The target is the 50S ribosomal protein L11 methyltransferase from Bacteroidales, or possibly one domain of it.

Target sequence: MAVKVYVISDPLAINFLVDDDIDGFKEYLESDEYLDFGEPEVFETEEQALAFCAGIGYGADESTTPERYPLRSCEESDLPFIEAIENC

Starting design, a 92-residue minibinder: MSKEDKELFLELVKEEAELAKELVETGDISLIEKIKEVEDKMSEIEYRFTLIEDIKMLLKKHGDKEEAKKYLKELGVEEEDFDDAYAYVVNN

This is the structural model for those sequences.
Amino acid sequence: MAVKVYVISDPLAINFLVDDDIDGFKEYLESDEYLDFGEPEVFETEEQALAFCAGIGYGADESTTPERYPLRSCEESDLPFIEAIENC
Amino acid sequence: MSKEDKELFLELVKEEAELAKELVETGDISLIEKIKEVEDKMSEIEYRFTLIEDIKMLLKKHGDKEEAKKYLKELGVEEEDFDDAYAYVVNN
């Protein structure tokens, strides 16, 4: 089953993702400050997608807000955010 | 991310994981240098990926190549790296 990964680098959007705030995230997507996040990276397997996310995470400074936040279609907790992006 | 970079990045993640496992199993500290070499290659790909995404966002916001270039130059991005990433963005 193909897996999509949105790598979010918008710092305003990341704040909502870190806080697990789906309602604030949806409101942000409707605002004038939202810019299109672009196309997701697509992988043929969950293992590839998770390996990609693990590799991307090694470049982040963990002492502060992350510079990138992955939303994965194989992860149930990410699905509401992904659905919001795709319905936007 | 280009298909070539995505494929290479996934292979590098796998190689790092295998080296890390070998380091734990053998205690061979010479593997630390190999792991760093793999991580450096991964960082180069991540840099290009991030730069491409930043250029896309800046172009949507400002609509002007020169403004995007100036902004990234002030953040320390080399002009050659910008030119290469920009060429990718406009051709894809």

The site spans a target helix (Glu47 to Tyr58), strand residues Val7 and Glu41 to Phe43, and loops carrying Ser9, Asp10, Tyr34 to Glu39 and Arg68. The binder faced it with its first two helices. All structures and outcomes here were computed, and none was checked by experiment. Each mutant was built on and compared with the baseline, meaning the best design up to that point.

The first mutant was K6Y+K60Y. Binder Lys6, in helix 1, formed a salt bridge with target Glu41, hydrogen-bonded to the Val42 backbone and touched Phe43. Binder Lys60, in helix 2, paired with target Asp36. The mutant ranked lower and could not be placed reliably on the target. Losing positive charge opposite these acidic residues was a likely cause, though the two mutations were not separated.

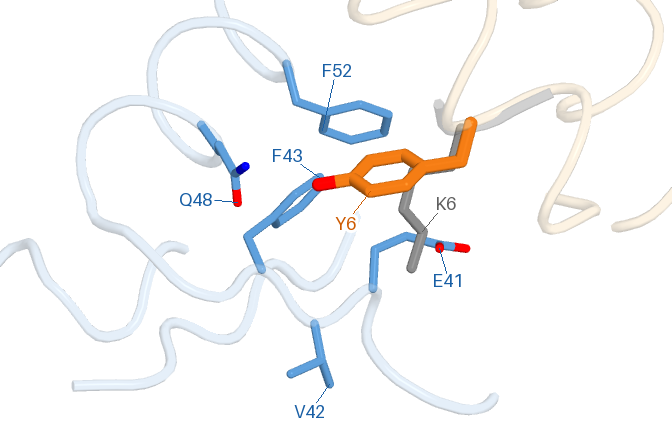
K6Y laid onto the baseline pose near target Glu41, Val42 and Phe43, with the old side chain gray, the new one orange and target residues blue. The close-ups each come from a single predicted structure, whose polar contacts are dashed; the text counts only contacts that most of the models share.

In K14F+T50Q, binder Lys14 had no steady partner and Thr50 only grazed target Arg68. The predicted effect was positive, and the pair entered the baseline. Phe14 lay against target Ala51, which binder Leu10 now also reached, while Gln50 brushed target Ser9 and Arg68. A broader nonpolar cover over the target helix may explain the gain, but neither mutation was tested alone.

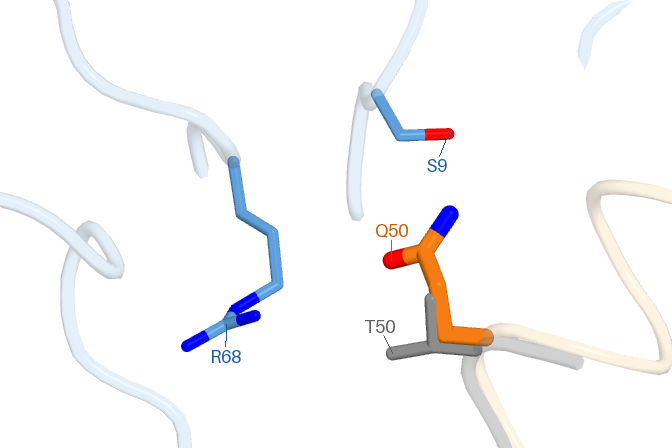
T50Q with target Ser9 and Arg68.

F14R+M42S+M57W replaced binder Phe14, on target Ala51, along with Met42, which skimmed Gly55, and Met57, which rested on Leu35. The calculation strongly disfavored it and gave no dependable binding arrangement. Added charge, a shortened side chain or a bulky ring could each have disturbed these nonpolar contacts.

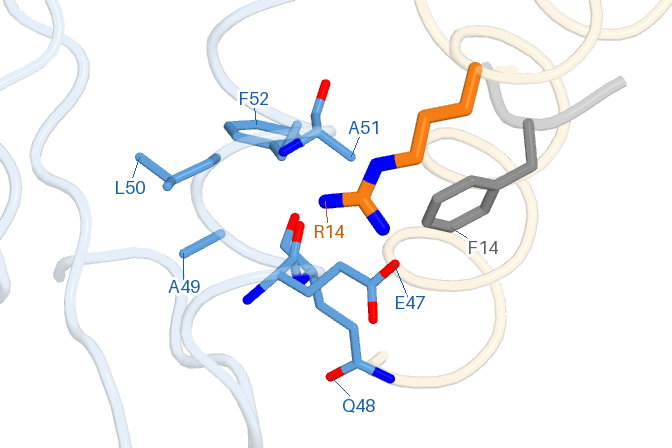
F14R overlaid on the baseline pose near target Glu47, Gln48 and Ala51.

L10E changed a helix 1 leucine that nestled among target Phe43, Gln48, Ala51 and Phe52. Predicted affinity was far lower, and the binder's position became uncertain. A carboxylate here would have to shed water with no positive partner to compensate, which probably made it too costly.

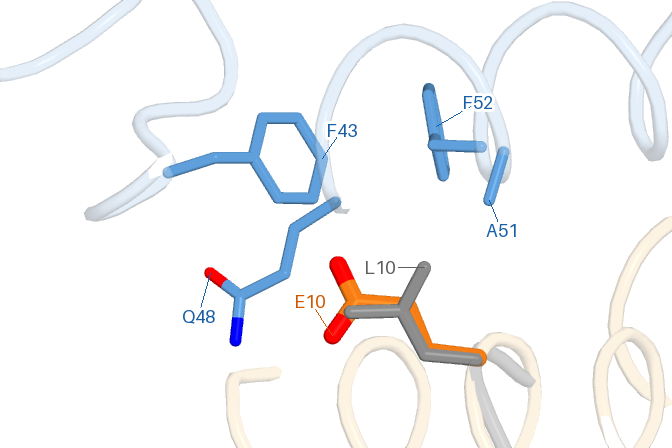
L10E superimposed on the baseline pose among target Phe43, Gln48, Ala51 and Phe52.

The binder's N-terminal methionine touched target Phe52 and made a backbone hydrogen bond to Glu41. Its replacement in M1L underperformed in silico. Leu1 still met Phe52, but the hydrogen bond was gone. Binder Phe49 now touched target Glu41, and binder Glu53 came close to that like charge. The branched leucine may have seated the terminus less well than flexible methionine.

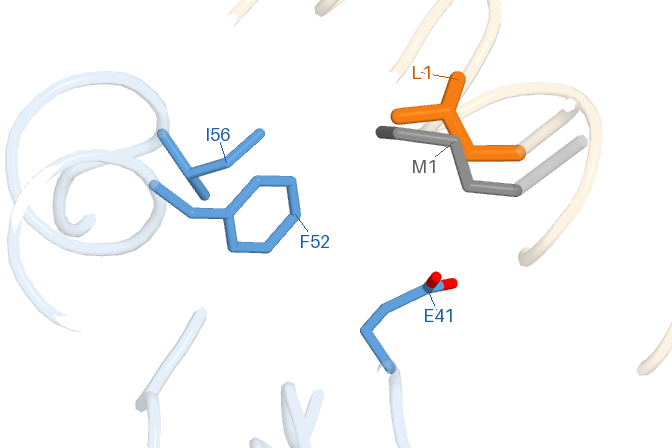
M1L with target Glu41, Phe52 and Ile56.

M1Y+F9V+Q50Y altered the same methionine, together with binder Phe9, which covered target Phe52, Gly55 and Ile56, and Gln50, lightly touching Ser9 and Arg68. It ranked much lower, with no trustworthy placement. Valine would leave much of the Phe9 footprint bare, although either tyrosine could also have contributed.

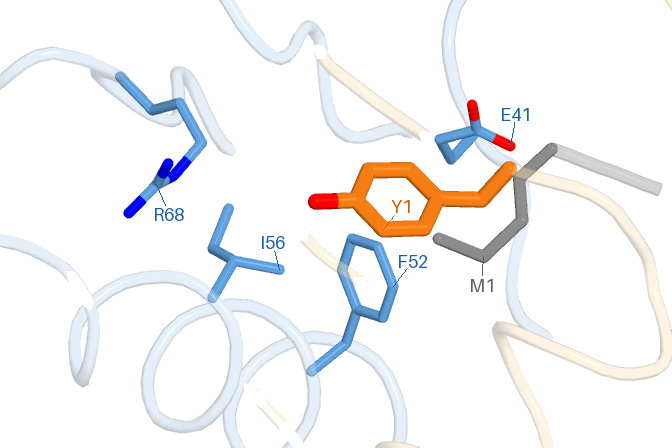
M1Y with target Glu41, Phe52, Ile56 and Arg68.

Binder Glu53, in helix 2, had only glancing contact with target Ser9 and Phe37. E53L was favored by the calculation and was carried forward. Leu53 settled against Ser9, binder Phe49 gained target Glu41 and Phe52, and binder Gln50 hydrogen-bonded to target Arg68, although binder Lys60 lost its salt bridge to Asp36. Removing a negative charge from beside an acidic surface plausibly let helix 2 sit more snugly.

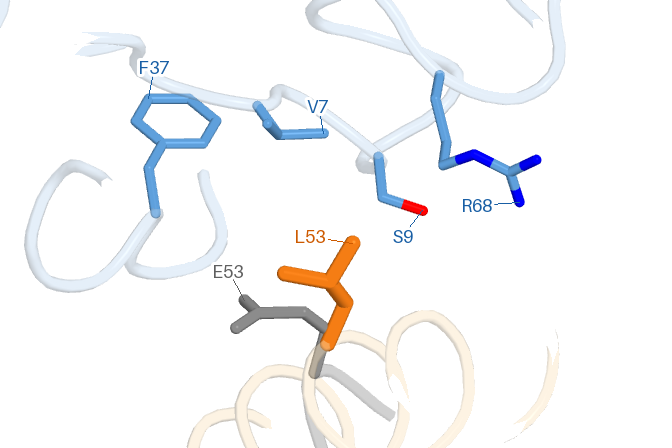
E53L with target Val7, Ser9, Phe37 and Arg68.

F49Y+L53F+M57I changed successive turns of helix 2. Binder Phe49 touched target Val7, Glu41 and Phe52, Leu53 touched Ser9, and Met57 reached Ser9, Asp10 and Leu35. The predicted effect was negative. Tyr49 traded Glu41 for Arg68, Phe53 added Val7, and Ile57 kept only Leu35. The shorter reach of isoleucine or crowding by the larger rings might have been responsible.

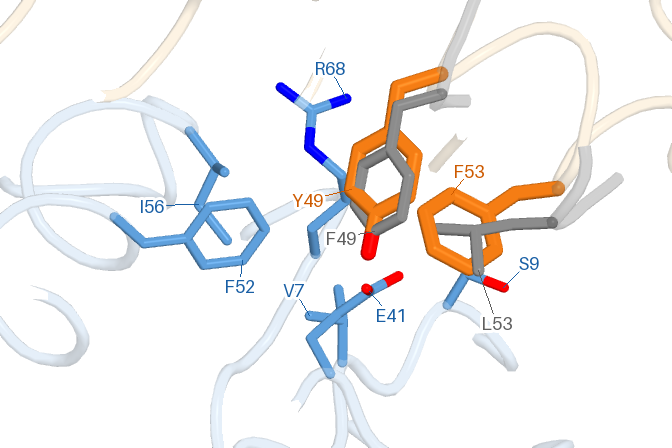
F49Y and L53F with target Val7, Ser9, Glu41, Phe52 and Arg68.

M1H put histidine in place of the methionine at target Glu41 and Phe52. This mutant fell far down the ranking and could not be positioned with confidence. Taken with the leucine and tyrosine mutants, it suggested that a slim, flexible, nonpolar side chain suited the terminus.

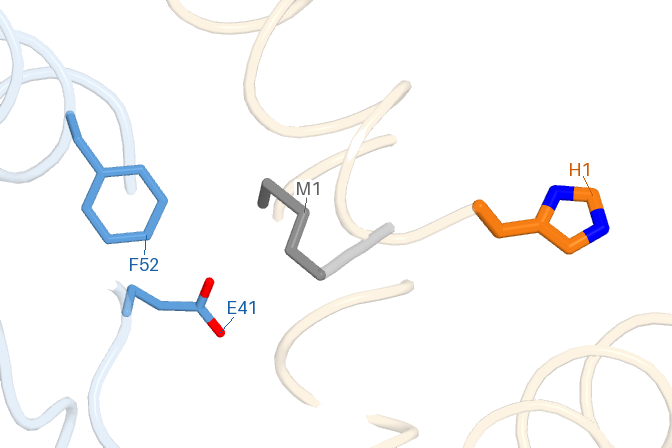
M1H laid onto the baseline pose beside target Glu41 and Phe52.

F49T swapped out the binder ring that lay against target Val7, Glu41 and Phe52. Predicted affinity dropped sharply. Thr49 made no steady contact, binder Phe14 lost target Glu47, and binder Met57 lost Ser9 and Asp10. Threonine was apparently too short to span the gap, and the loosening spread to both helices.

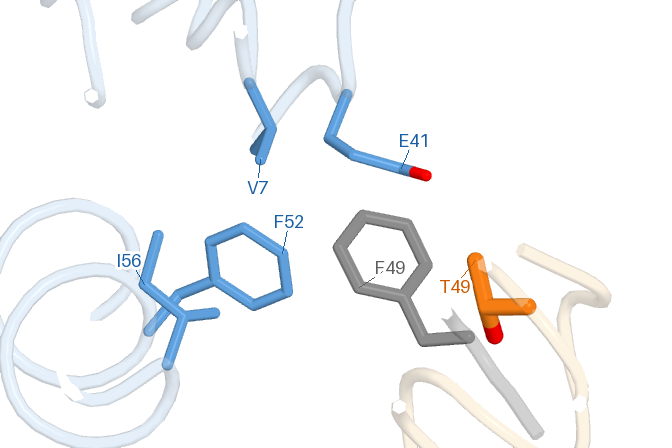
F49T with target Val7, Glu41, Phe52 and Ile56.

Binder Val13 sat against Ala51 on the target helix. V13Q underperformed by a wide margin in silico. Gln13 still touched Ala51, while binder Met42 lost target Gly55 and binder Glu46 added contact with Arg68. These shifts hardly explained so large a penalty, but a longer, polar side chain may have fitted poorly where the helices came close.

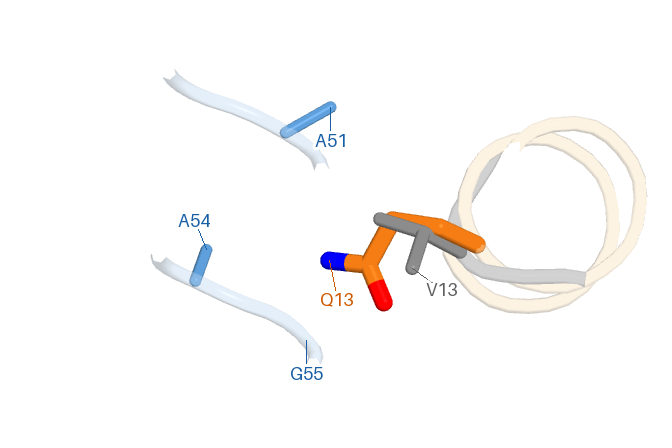
V13Q with target Ala51, Ala54 and Gly55.

In I29E+E46M+Y88F, binder Glu46 held a salt bridge with target Arg68, whereas Ile29 and Tyr88 had no steady target contact. The mutant ranked higher and became the baseline. Met46 lay against target Ile56 and Arg68, binder Met42 lost Gly55, and Glu29 and Phe88 stayed out of contact. Nonpolar packing may have been worth more than the exposed ion pair, though effects of the other mutations on the fold could not be excluded.

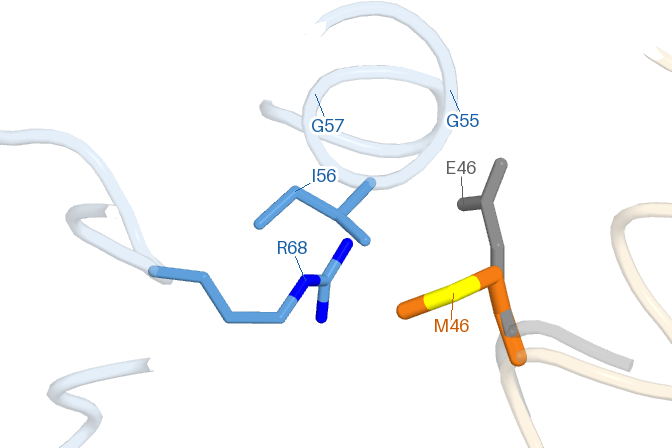
E46M with target Gly55, Ile56 and Arg68.

E67V+Y71I+V90I involved binder helices 3 and 4, at positions without steady target contact. The predicted effect was about neutral, and the baseline was retained. The new side chains likewise found no partner, consistent with the unchanged standing, although binder Lys56 lost its contact with target Gly38.

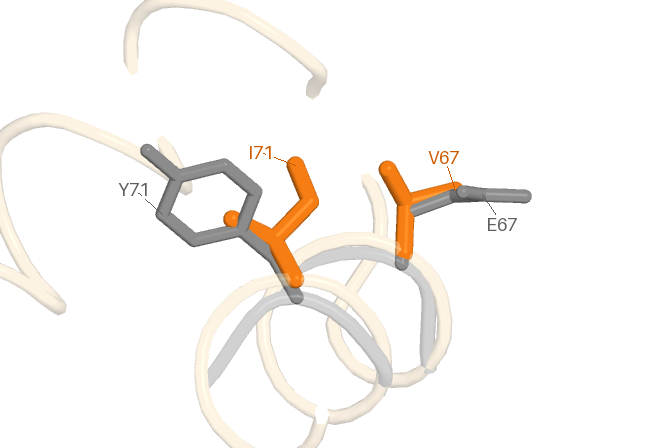
E67V and Y71I, with no target residue near enough to be drawn.

L10W enlarged the binder leucine lodged among target Phe43, Gln48, Ala51 and Phe52. It was heavily disfavored by the calculation. Trp10 touched Glu47, Gln48 and Ala51 but neither phenylalanine. Binder Phe14 lost target Glu47 and Ala51, and binder Phe9 lost Ile56. New helix 2 contacts with target Val7, Asp36 and Phe52 did not compensate. The indole seemed too large for the hollow and probably displaced helix 1.

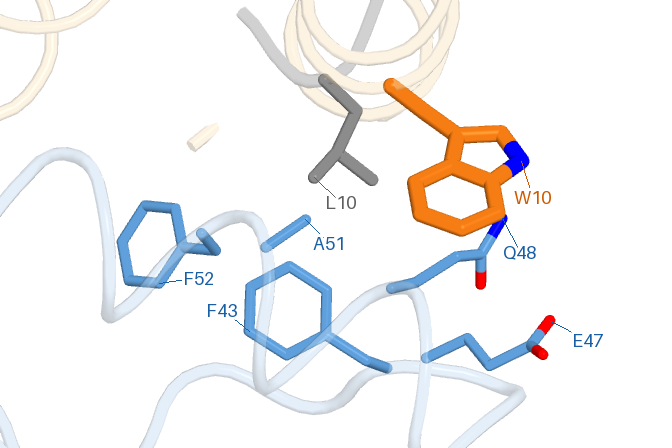
L10W with target Phe43, Glu47, Gln48, Ala51 and Phe52.

V13I+K60E changed binder Val13, on target Ala51, and Lys60, which by then hydrogen-bonded to the target Tyr34 backbone and leaned on Leu35. The predicted effect was strongly negative. Ile13 kept Ala51, but binder Leu10 lost it. Glu60 touched Leu35 and Asp36, missing the hydrogen bond and placing like charges together. Binder Gln50 also lost its bond to target Ser9, and binder Lys56 left Gly38. Both repulsion at position 60 and crowding at position 13 were plausible causes.

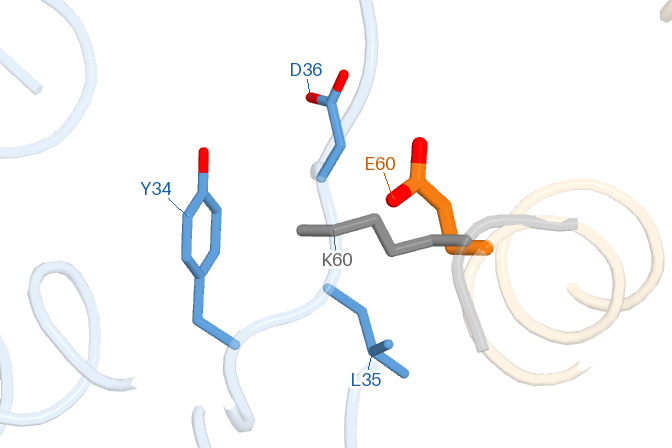
K60E with target Tyr34, Leu35 and Asp36.

None of the binder residues in S43G+L51T+A87D, two in helix 2 and one in helix 4, had a steady target partner. The mutant ranked about level with the baseline and was not adopted. The replacements made no steady contacts either, which probably accounted for the tolerance.

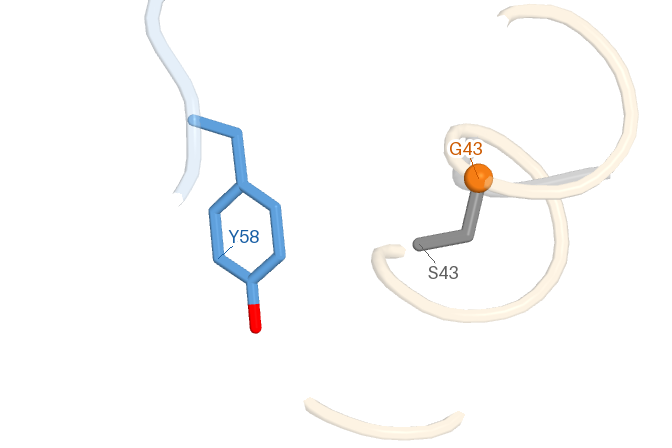
S43G with target Tyr58.

K6S+F9A+E39V replaced binder Lys6, which paired with target Glu41 and touched Phe43, and Phe9, spread over Phe52, Gly55 and Ile56. It also changed binder Glu39, at the fringe of target Tyr58. Predicted affinity was much lower, and no reliable complex emerged. Trimming both helix 1 side chains presumably removed too much charge pairing and nonpolar surface at once.

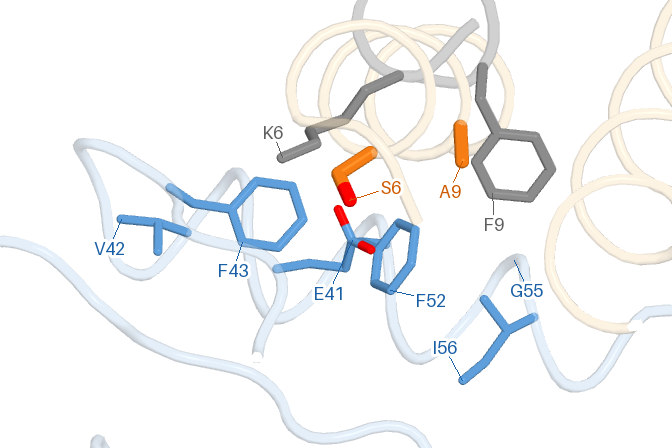
K6S and F9A overlaid on the baseline pose near target Glu41, Phe43, Phe52, Gly55 and Ile56.

F9Q+E39W again changed the binder ring over target Phe52, Gly55 and Ile56 and the glutamate grazing Tyr58. In silico it underperformed severely. Gln9 hydrogen-bonded to the Gly55 backbone and Trp39 rested on Tyr58, while binder Gln50 lost its bond to target Ser9 and binder Lys56 lost Gly38. The new contacts seemingly could not replace the aromatic cover, in line with the other Phe9 mutants, though that position was never changed alone.

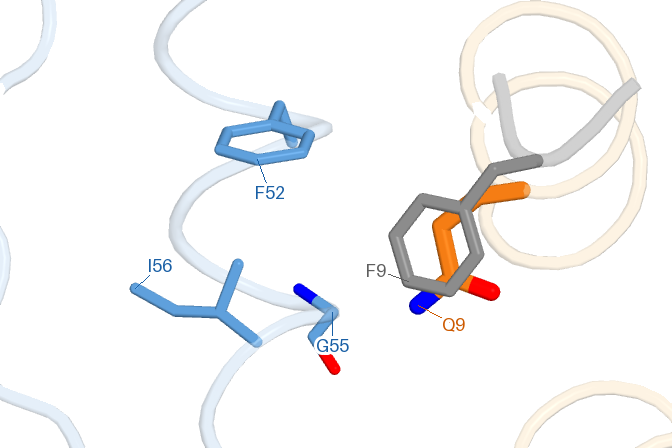
F9Q with target Phe52, Gly55 and Ile56.

V13S+Q50M+K60H altered binder Val13, on target Ala51, and two hydrogen-bonding residues: Gln50, bonded to target Ser9 and Arg68, and Lys60, bonded to the Tyr34 backbone beside Leu35. It ranked far lower. Ser13 scarcely reached Ala51, Met50 touched Ile56 and Arg68, and His60 touched Leu35 and Asp36, with those hydrogen bonds gone. Binder Met46 and Leu53 gained contacts, but Phe9 lost target Ile56 and Leu10 lost Ala51 and Phe52. A loosened helix 1 and the missing polar links probably both mattered.

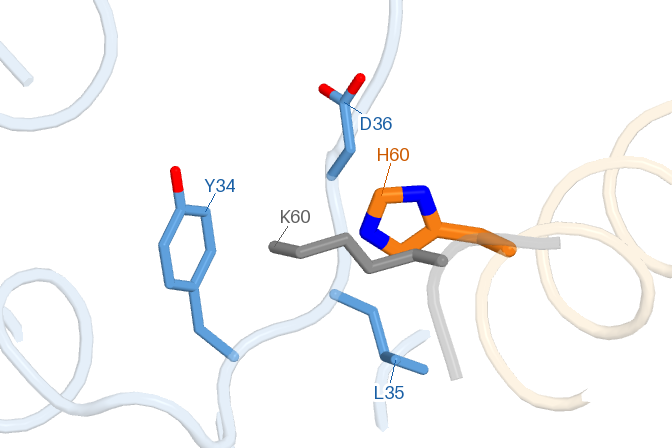
K60H with target Tyr34, Leu35 and Asp36.

The best design overall was the start plus K14F+I29E+E46M+T50Q+E53L+Y88F. It ranked far higher than the start, and its interface was predicted with confidence.

Final sequence: MSKEDKELFLELVFEEAELAKELVETGDESLIEKIKEVEDKMSEIMYRFQLILDIKMLLKKHGDKEEAKKYLKELGVEEEDFDDAYAFVVNN

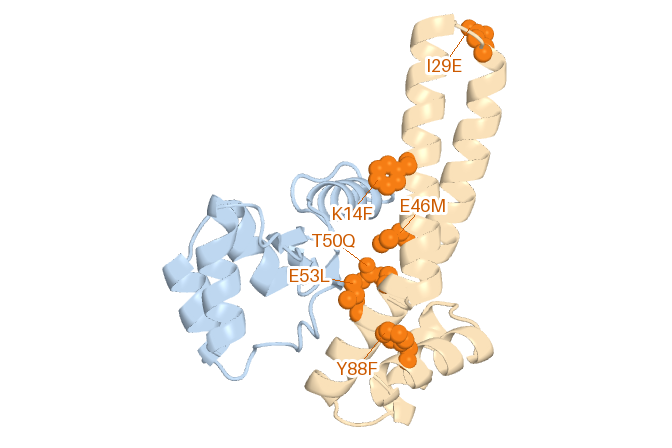
The final complex, with the target pale blue, the binder pale orange and the side chains that differ from the start as orange spheres.

Against this target, the predictions favored a closely fitted nonpolar core. Single mutations gave the clearest evidence: the binder did best with a medium-sized aliphatic Leu10 between target Phe43 and Phe52, a small nonpolar Val13 on Ala51, an aromatic Phe49 over Val7 and Phe52, a flexible Met1 beside Phe52, and leucine rather than glutamate at position 53 by Ser9. Combined mutations lent weaker support to aromatic Phe9 over target Phe52, Gly55 and Ile56, Phe14 on Ala51, and long, nonpolar Met46 and Met57 at Ile56 and Leu35.

Around that core, the favored designs carried polar side chains matched to the target: binder Lys6 for Glu41, Gln50 for Ser9 and Arg68, and Lys60 for the loop from Tyr34 to Asp36. The calculations argued against charge or excess bulk at binder position 10, polar replacements at 9 and 13, a small side chain at 49, and acidic residues facing the target's own acidic patches. The mutants confined to positions outside the interface made little predicted difference.